Mutating a minibinder against a DUF4985 domain-containing protein

The target is a DUF4985 domain-containing protein from a Bacteroidales bacterium.

Target sequence: MHKPAVQLEYWAASWYGALYAQGQNWASKRYDPSVEYPEWASSDYKKTGFAEHLDAFIIGTYLEKVYGMNDAESIEYGLARGKRLLQGDCKMYGSIYALNYKDIEDAAYVCLMQSDGLMVFDIVQVIQFDLWDELKRAIDKSGY

Starting binder: NAVSSSEFARMPTSMYEELKELVDKASEEEASDAEVRAPLNEHYELVLRPDKDDLDIFLLFIKKKNQ

Predicted structure:
Amino acid sequence: MHKPAVQLEYWAASWYGALYAQGQNWASKRYDPSVEYPEWASSDYKKTGFAEHLDAFIIGTYLEKVYGMNDAESIEYGLARGKRLLQGDCKMYGSIYALNYKDIEDAAYVCLMQSDGLMVFDIVQVIQFDLWDELKRAIDKSGY
Amino acid sequence: NAVSSSEFARMPTSMYEELKELVDKASEEEASDAEVRAPLNEHYELVLRPDKDDLDIFLLFIKKKNQ
Repeated sequence: MHKPAVQLEYWAASWYGALYAQGQNWASKRYDPSVEYPEWASSDYKKTGFAEHLDAFIIGTYLEKVYGMNDAESIEYGLARGKRLLQGDCKMYGSIYALNYKDIEDAAYVCLMQSDGLMVFDIVQVIQFDLWDELKRAIDKSGY
Repeated sequence: NAVSSSEFARMPTSMYEELKELVDKASEEEASDAEVRAPLNEHYELVLRPDKDDLDIFLLFIKKKNQ
């Protein structure tokens, strides 16, 4: 405990349901989970949402598929769902896993375009696999 | 004006090299619990920060400035 936390961040996998059902309701209190999970979510479960207390939510989109708005195994789907659940209560950063990631440029690009930024786990693999050109191209293409 | 937009949207070579230098520096600093920040361009900031639970892991953020 040499450095106390100054900002409150939270990370969760983009497949929201498993963590959400276990009491890790990172979503907004304004999002009613019974829309998506009527078989187990009560009308009161939304009251447990804690997004408003976060400075940032880092959504775990460590996925090989980049595009596919109807494909729950895609980064694009995960980002869209995260935005819907958070309702703007905090910043959201898409995240990518650099170890053995083949085409990181598209993954980074979609995170930059569809969220408040990008988190790369972690810098060791960026250096080891020399991913700087891919990241640079994603940044350049995003126009932000 | 299109030229200006193109230049603006691109990461300059010097900033690319600065990004690599920041990463190399942060990777070498043994006791750094400190966050390292550097501007990339008008729209983005680079942040390099150790993971809260494992200080040997460094998370690389590219954050939009107008948030």

Nothing here has been measured; all structures and effects on binding are model predictions.

The first variant combines K64->N and Q67->D. K64, on the binder's third strand, hydrogen-bonds to target L112, S115 and D116, while the terminal Q67 hydrogen-bonds to target K91. The prediction places it below the starting binder. No reliable pose emerges, though asparagine may be too short to reach where lysine does.

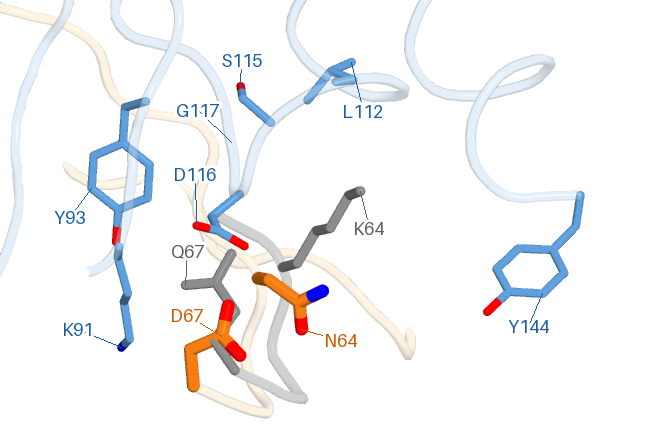
K64->N and Q67->D near target K91, L112, S115 and D116, with old side chains gray, new ones orange and target residues blue. Dashes in these pictures mark polar contacts in a single prediction; the description keeps to bonds found in a majority of the models.

Next come S5->T, Y44->F and L59->N. Binder S5 has no steady partner, Y44 on the second strand lies against target L112, I139 and Y144 and hydrogen-bonds to S142, and L59 on the third covers target M119 and F121. With these, the binder is expected to bind much as before, so the parent sequence stands. F44 loses the hydrogen bond but retains target I139 and Y144, suggesting the hydroxyl is dispensable, and N59 keeps leucine's partners.

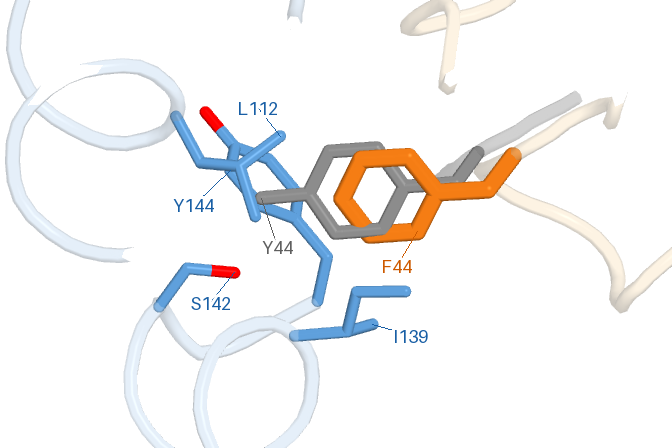
Y44->F beside target L112, I139, S142 and Y144.

F58->Y, L59->V and K64->R all fall on the third strand, where F58 pairs its backbone with target I123, L59 meets target M119 and F121, and K64 meets target D116. Applied together, they lower predicted binding. The pose becomes uncertain, leaving no contacts to explain why such conservative changes fare poorly.

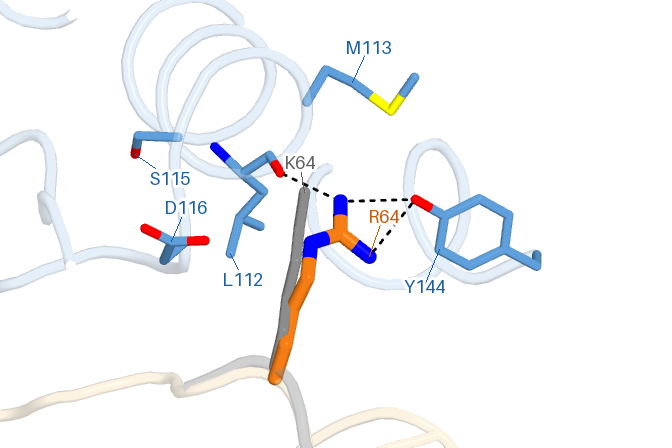
K64->R near target L112, S115, D116 and Y144.

R10->H and Y16->R are in the first helix, where R10 has no steady contact and Y16 leans on target W132. The pair leaves modelled binding about as it is and is not kept. H10 grazes target D130 and W132, while R16 finds no partner, so the tyrosine's contact seems to matter little here.

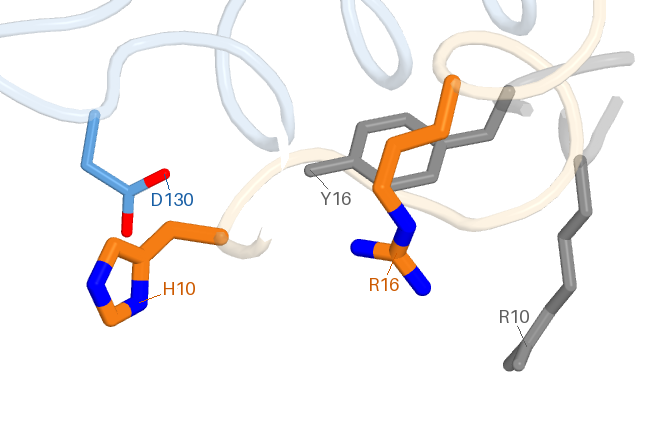
R10->H and Y16->R near target D130, with the old binder laid onto the new pose.

M11->N changes a first-helix residue whose backbone hydrogen-bonds to target K136, and F58->V changes the strand residue against target I123. So edited, the binder is predicted to bind more strongly, and this becomes the parent sequence. N11 has no steady contact, but V58 keeps its hold on target I123 and adds a backbone hydrogen bond to target D122. Valine favors strand geometry and may improve the pairing, although its effect is not isolated.

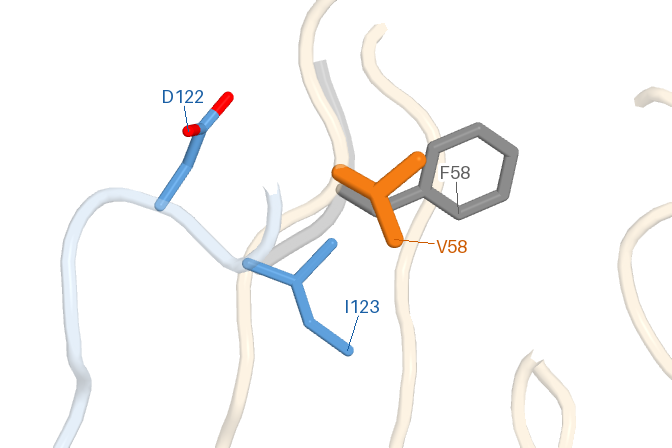
F58->V beside target D122 and I123.

The next variant carries A9->Q, N41->M and I62->T. Binder A9 has no steady contact and N41 only brushes target I139, whereas I62 nestles among target L112, L118 and I139 and pairs its backbone with L118. The calculation puts it far below the parent sequence, with no dependable pose. My main suspect is threonine, which would bring a hydroxyl and less bulk to a hydrophobic site.

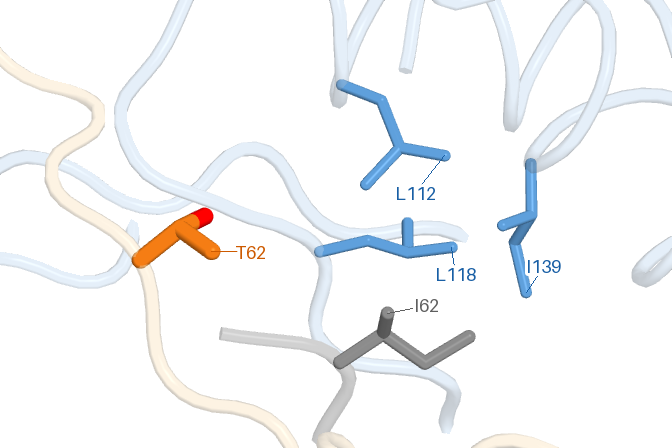
I62->T among target L112, L118 and I139, with the variant laid onto the earlier design's pose.

V58->T and K64->F alter the third strand where it hydrogen-bonds to target D122 and I123 at one end, and to target L112, S115 and D116 at the other. With them, the model suggests, the binder may well bind less avidly. T58 keeps I123 but loses the D122 bond, and F64 merely rests on D116, having no amine to donate hydrogen bonds. The first helix also loses contacts with target W132 and K136, so the cost is probably spread out.

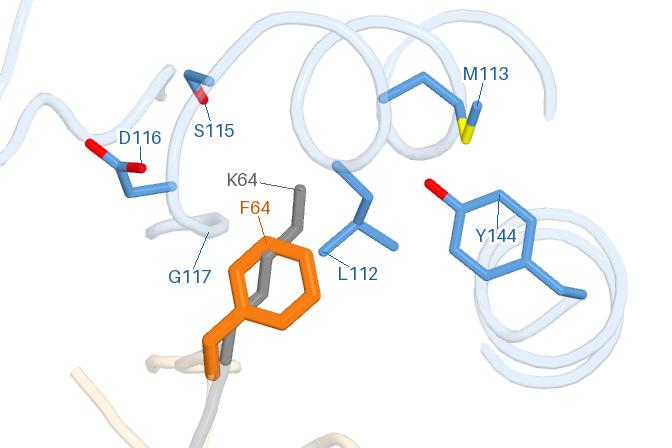
K64->F near target L112, S115, D116 and Y144.

Now take R49->L, I57->Y and L60->Y. R49 on the second strand forms a salt bridge with target E9, loop residue I57 lies on target F121 and D122, and L60 pairs with target V120. Predicted binding goes down. The salt bridge disappears and the pose shifts: Y57 takes over the pairing with target I123, Y60 faces target I58, Y93 and M119, and binder D56 approaches the like-charged target D122. The strand appears to slip out of register, perhaps to accommodate the tyrosines.

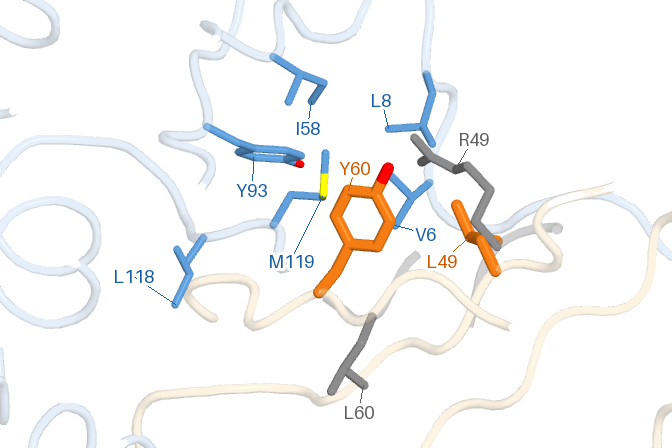
L60->Y and R49->L with target V6, I58, Y93 and M119, the old binder laid onto the new pose.

Y16->L and L19->A change helix residues touching target W132, with Y16 now also hydrogen-bonded to target D130, while I62->L changes the residue among target L112, L118 and I139. Computed binding is about unchanged, and the parent sequence stays. L16 still reaches W132, A19 does not, and L62 reproduces isoleucine's contacts. Position 62 seems to accept another aliphatic side chain of the same size.

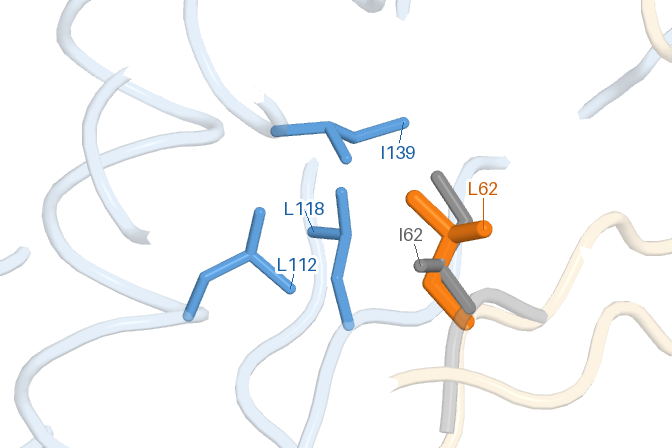
I62->L among target L112, L118 and I139.

R49->E, L59->F and F61->D replace the binder's salt-bridge partner for target E9, its contact with target M119 and F121, and its ring against target I58, Y93 and M119. This binder is predicted to bind far less strongly, and it cannot be placed with confidence. Glutamate would plausibly repel E9, and aspartate would put charge on a hydrophobic patch; either could be responsible.

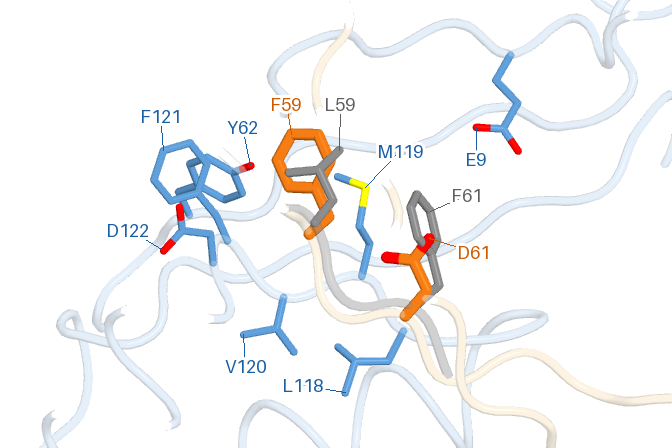
L59->F and F61->D near target E9, M119 and F121.

Then come D24->K, H43->R and R49->K. Binder D24 has no steady contact, loop residue H43 sits against target Y144, and R49 pairs with target E9. The prediction ranks this variant above the parent sequence, which it replaces. R43 hydrogen-bonds to the backbone of target S142, K49 preserves the salt bridge, and K24 stays unengaged. The first helix also resettles, bringing F8 and P12 onto target W132 and Y16 onto target I123. Arginine's reach and the new helix packing may both contribute.

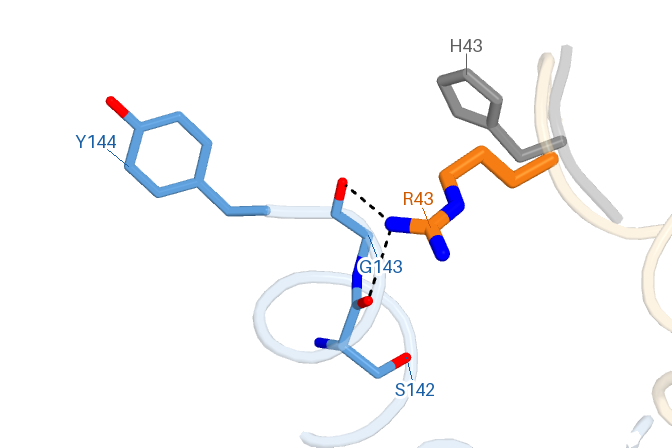
H43->R beside target S142, G143 and Y144.

F8->W, L48->Q and I57->L affect binder residues lying on target W132, on I123, and on F121 and D122, respectively. With these, the binder is expected to bind far less avidly. There is no trustworthy pose, but tryptophan may crowd the helix interface, and glutamine is a poor match for a hydrophobic partner like I123.

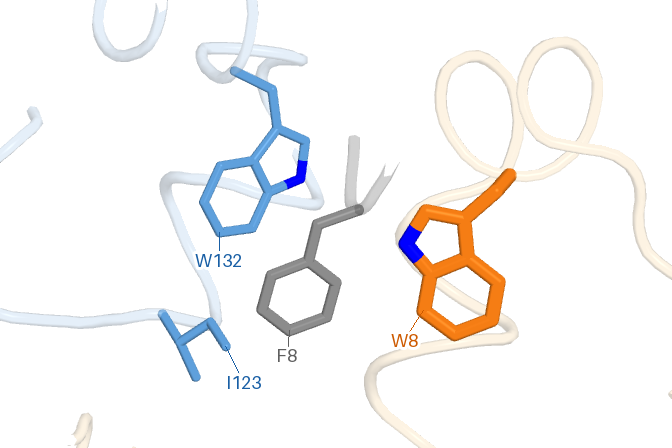
F8->W near target I123 and W132, with the variant laid onto the earlier design's pose.

S5->T and L59->N return, now with P12->A. Binder S5 just grazes target K136, P12 in the first helix touches target I127 and W132, and L59 covers target M119 and F121. Predicted binding rises sharply, and this becomes the parent sequence. T5 lies against target W132 and hydrogen-bonds to D133, A12 stays on W132, and N59 keeps M119. Binder F8 now extends to target L135 and I139, and the V3 backbone bonds to target K136. Removing proline may let the helix seat better, since the other mutations brought no gain earlier, but that was in a different background and alongside Y44->F.

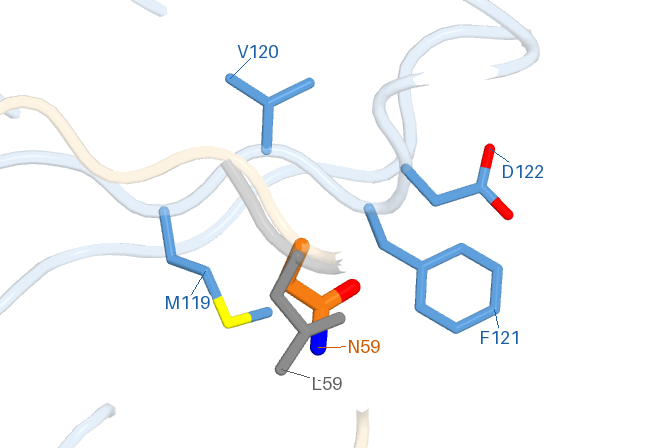
L59->N beside target M119, V120, F121 and D122.

A2->H changes a residue near the binder's N-terminus that skims target K136, and D33->R a second-helix residue touching target V6. Together they leave predicted binding about level and are not carried forward. H2 has no steady partner and R33 still touches V6, so this peripheral contact seems indifferent to charge.

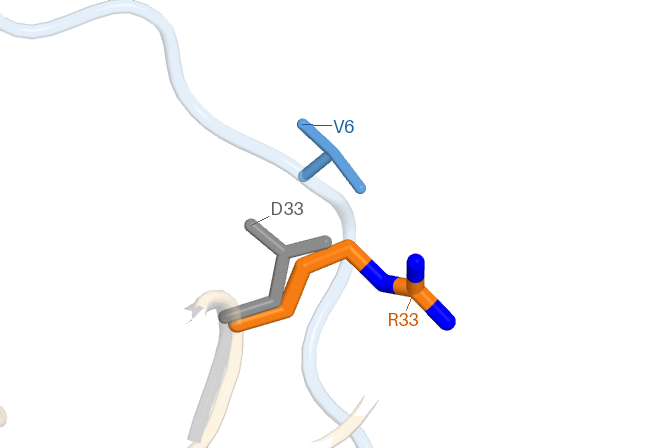
D33->R beside target V6.

Consider F8->L, R43->K and K52->L. F8 sits among target W132, L135, K136 and I139, R43 bonds to the backbone of target S142, and loop residue K52 is only just in reach of target W11. The edited binder is modelled to bind far less strongly. K43 keeps the S142 bond and L52 meets target E9 and Y10, but L8 has no steady contact, and binder V3 and T5 lose their hydrogen bonds. Leucine probably cannot anchor the helix as phenylalanine does.

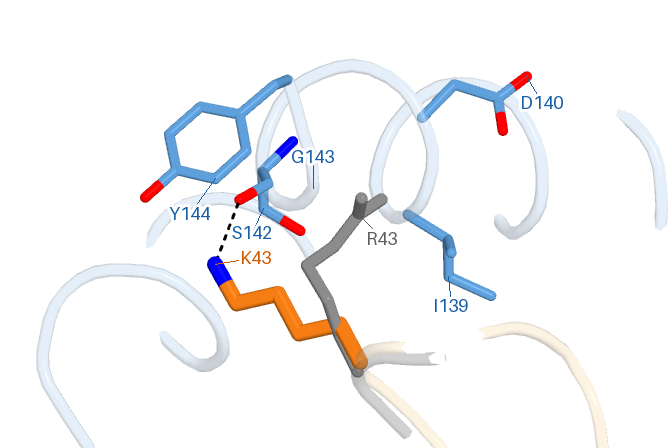
R43->K near target I139, S142 and Y144.

F8->Y and N59->V change the same helix residue among target W132, L135, K136 and I139, and the strand residue on target M119. The model places this variant far below the parent sequence. V59 touches target M119 and F121, but Y8 moves out to target D140, and the V3 and T5 hydrogen bonds again vanish. The hydroxyl likely suits the hydrophobic site poorly, though valine at 59 also appeared in an earlier losing variant and cannot be cleared.

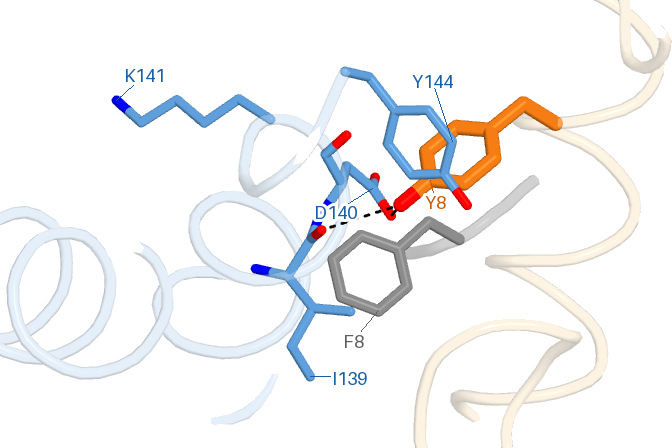
F8->Y near target I139, D140 and Y144, with the old binder laid onto the new pose.

The best design therefore carries S5->T, M11->N, P12->A, D24->K, H43->R, R49->K, F58->V and L59->N. It is predicted to bind far better than the starting binder, with a confidently modelled interface.

Final binder: NAVSTSEFARNATSMYEELKELVKKASEEEASDAEVRAPLNERYELVLKPDKDDLDIVNLFIKKKNQ

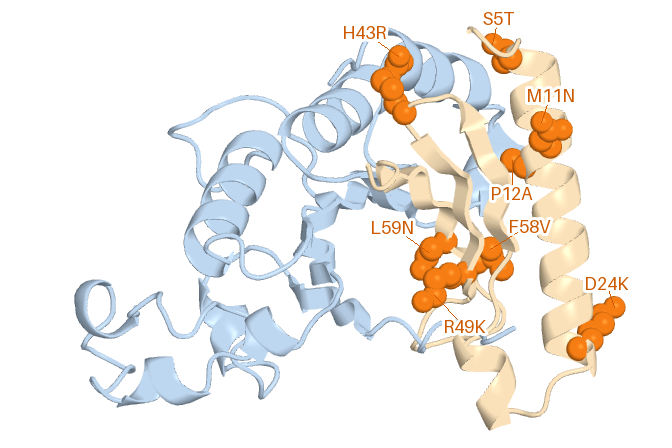
The final complex, with the target pale blue, the binder pale orange and side chains that differ from the start as orange spheres.

The predictions favor a binder strand paired in register with the target from D116 to I123: valine at binder position 58, leucine at 60, phenylalanine at 61, isoleucine or leucine at 62, and lysine at 64, with asparagine tolerated at 59. They also favor a first helix seated on target W132, with phenylalanine at 8, threonine at 5 reaching target D133, and alanine at 12. Around these belong a positive residue at 49 for target E9, an aromatic at 44 against target I139, and arginine at 43 for the target S142 backbone.

Since mutations always came in groups, individual blame is inferred. Still, the predictions argue against replacing binder F8 or K64, removing the positive charge at 49, enlarging 60 to tyrosine, or putting polar side chains at 48, 61 or 62, where the target presents a hydrophobic surface.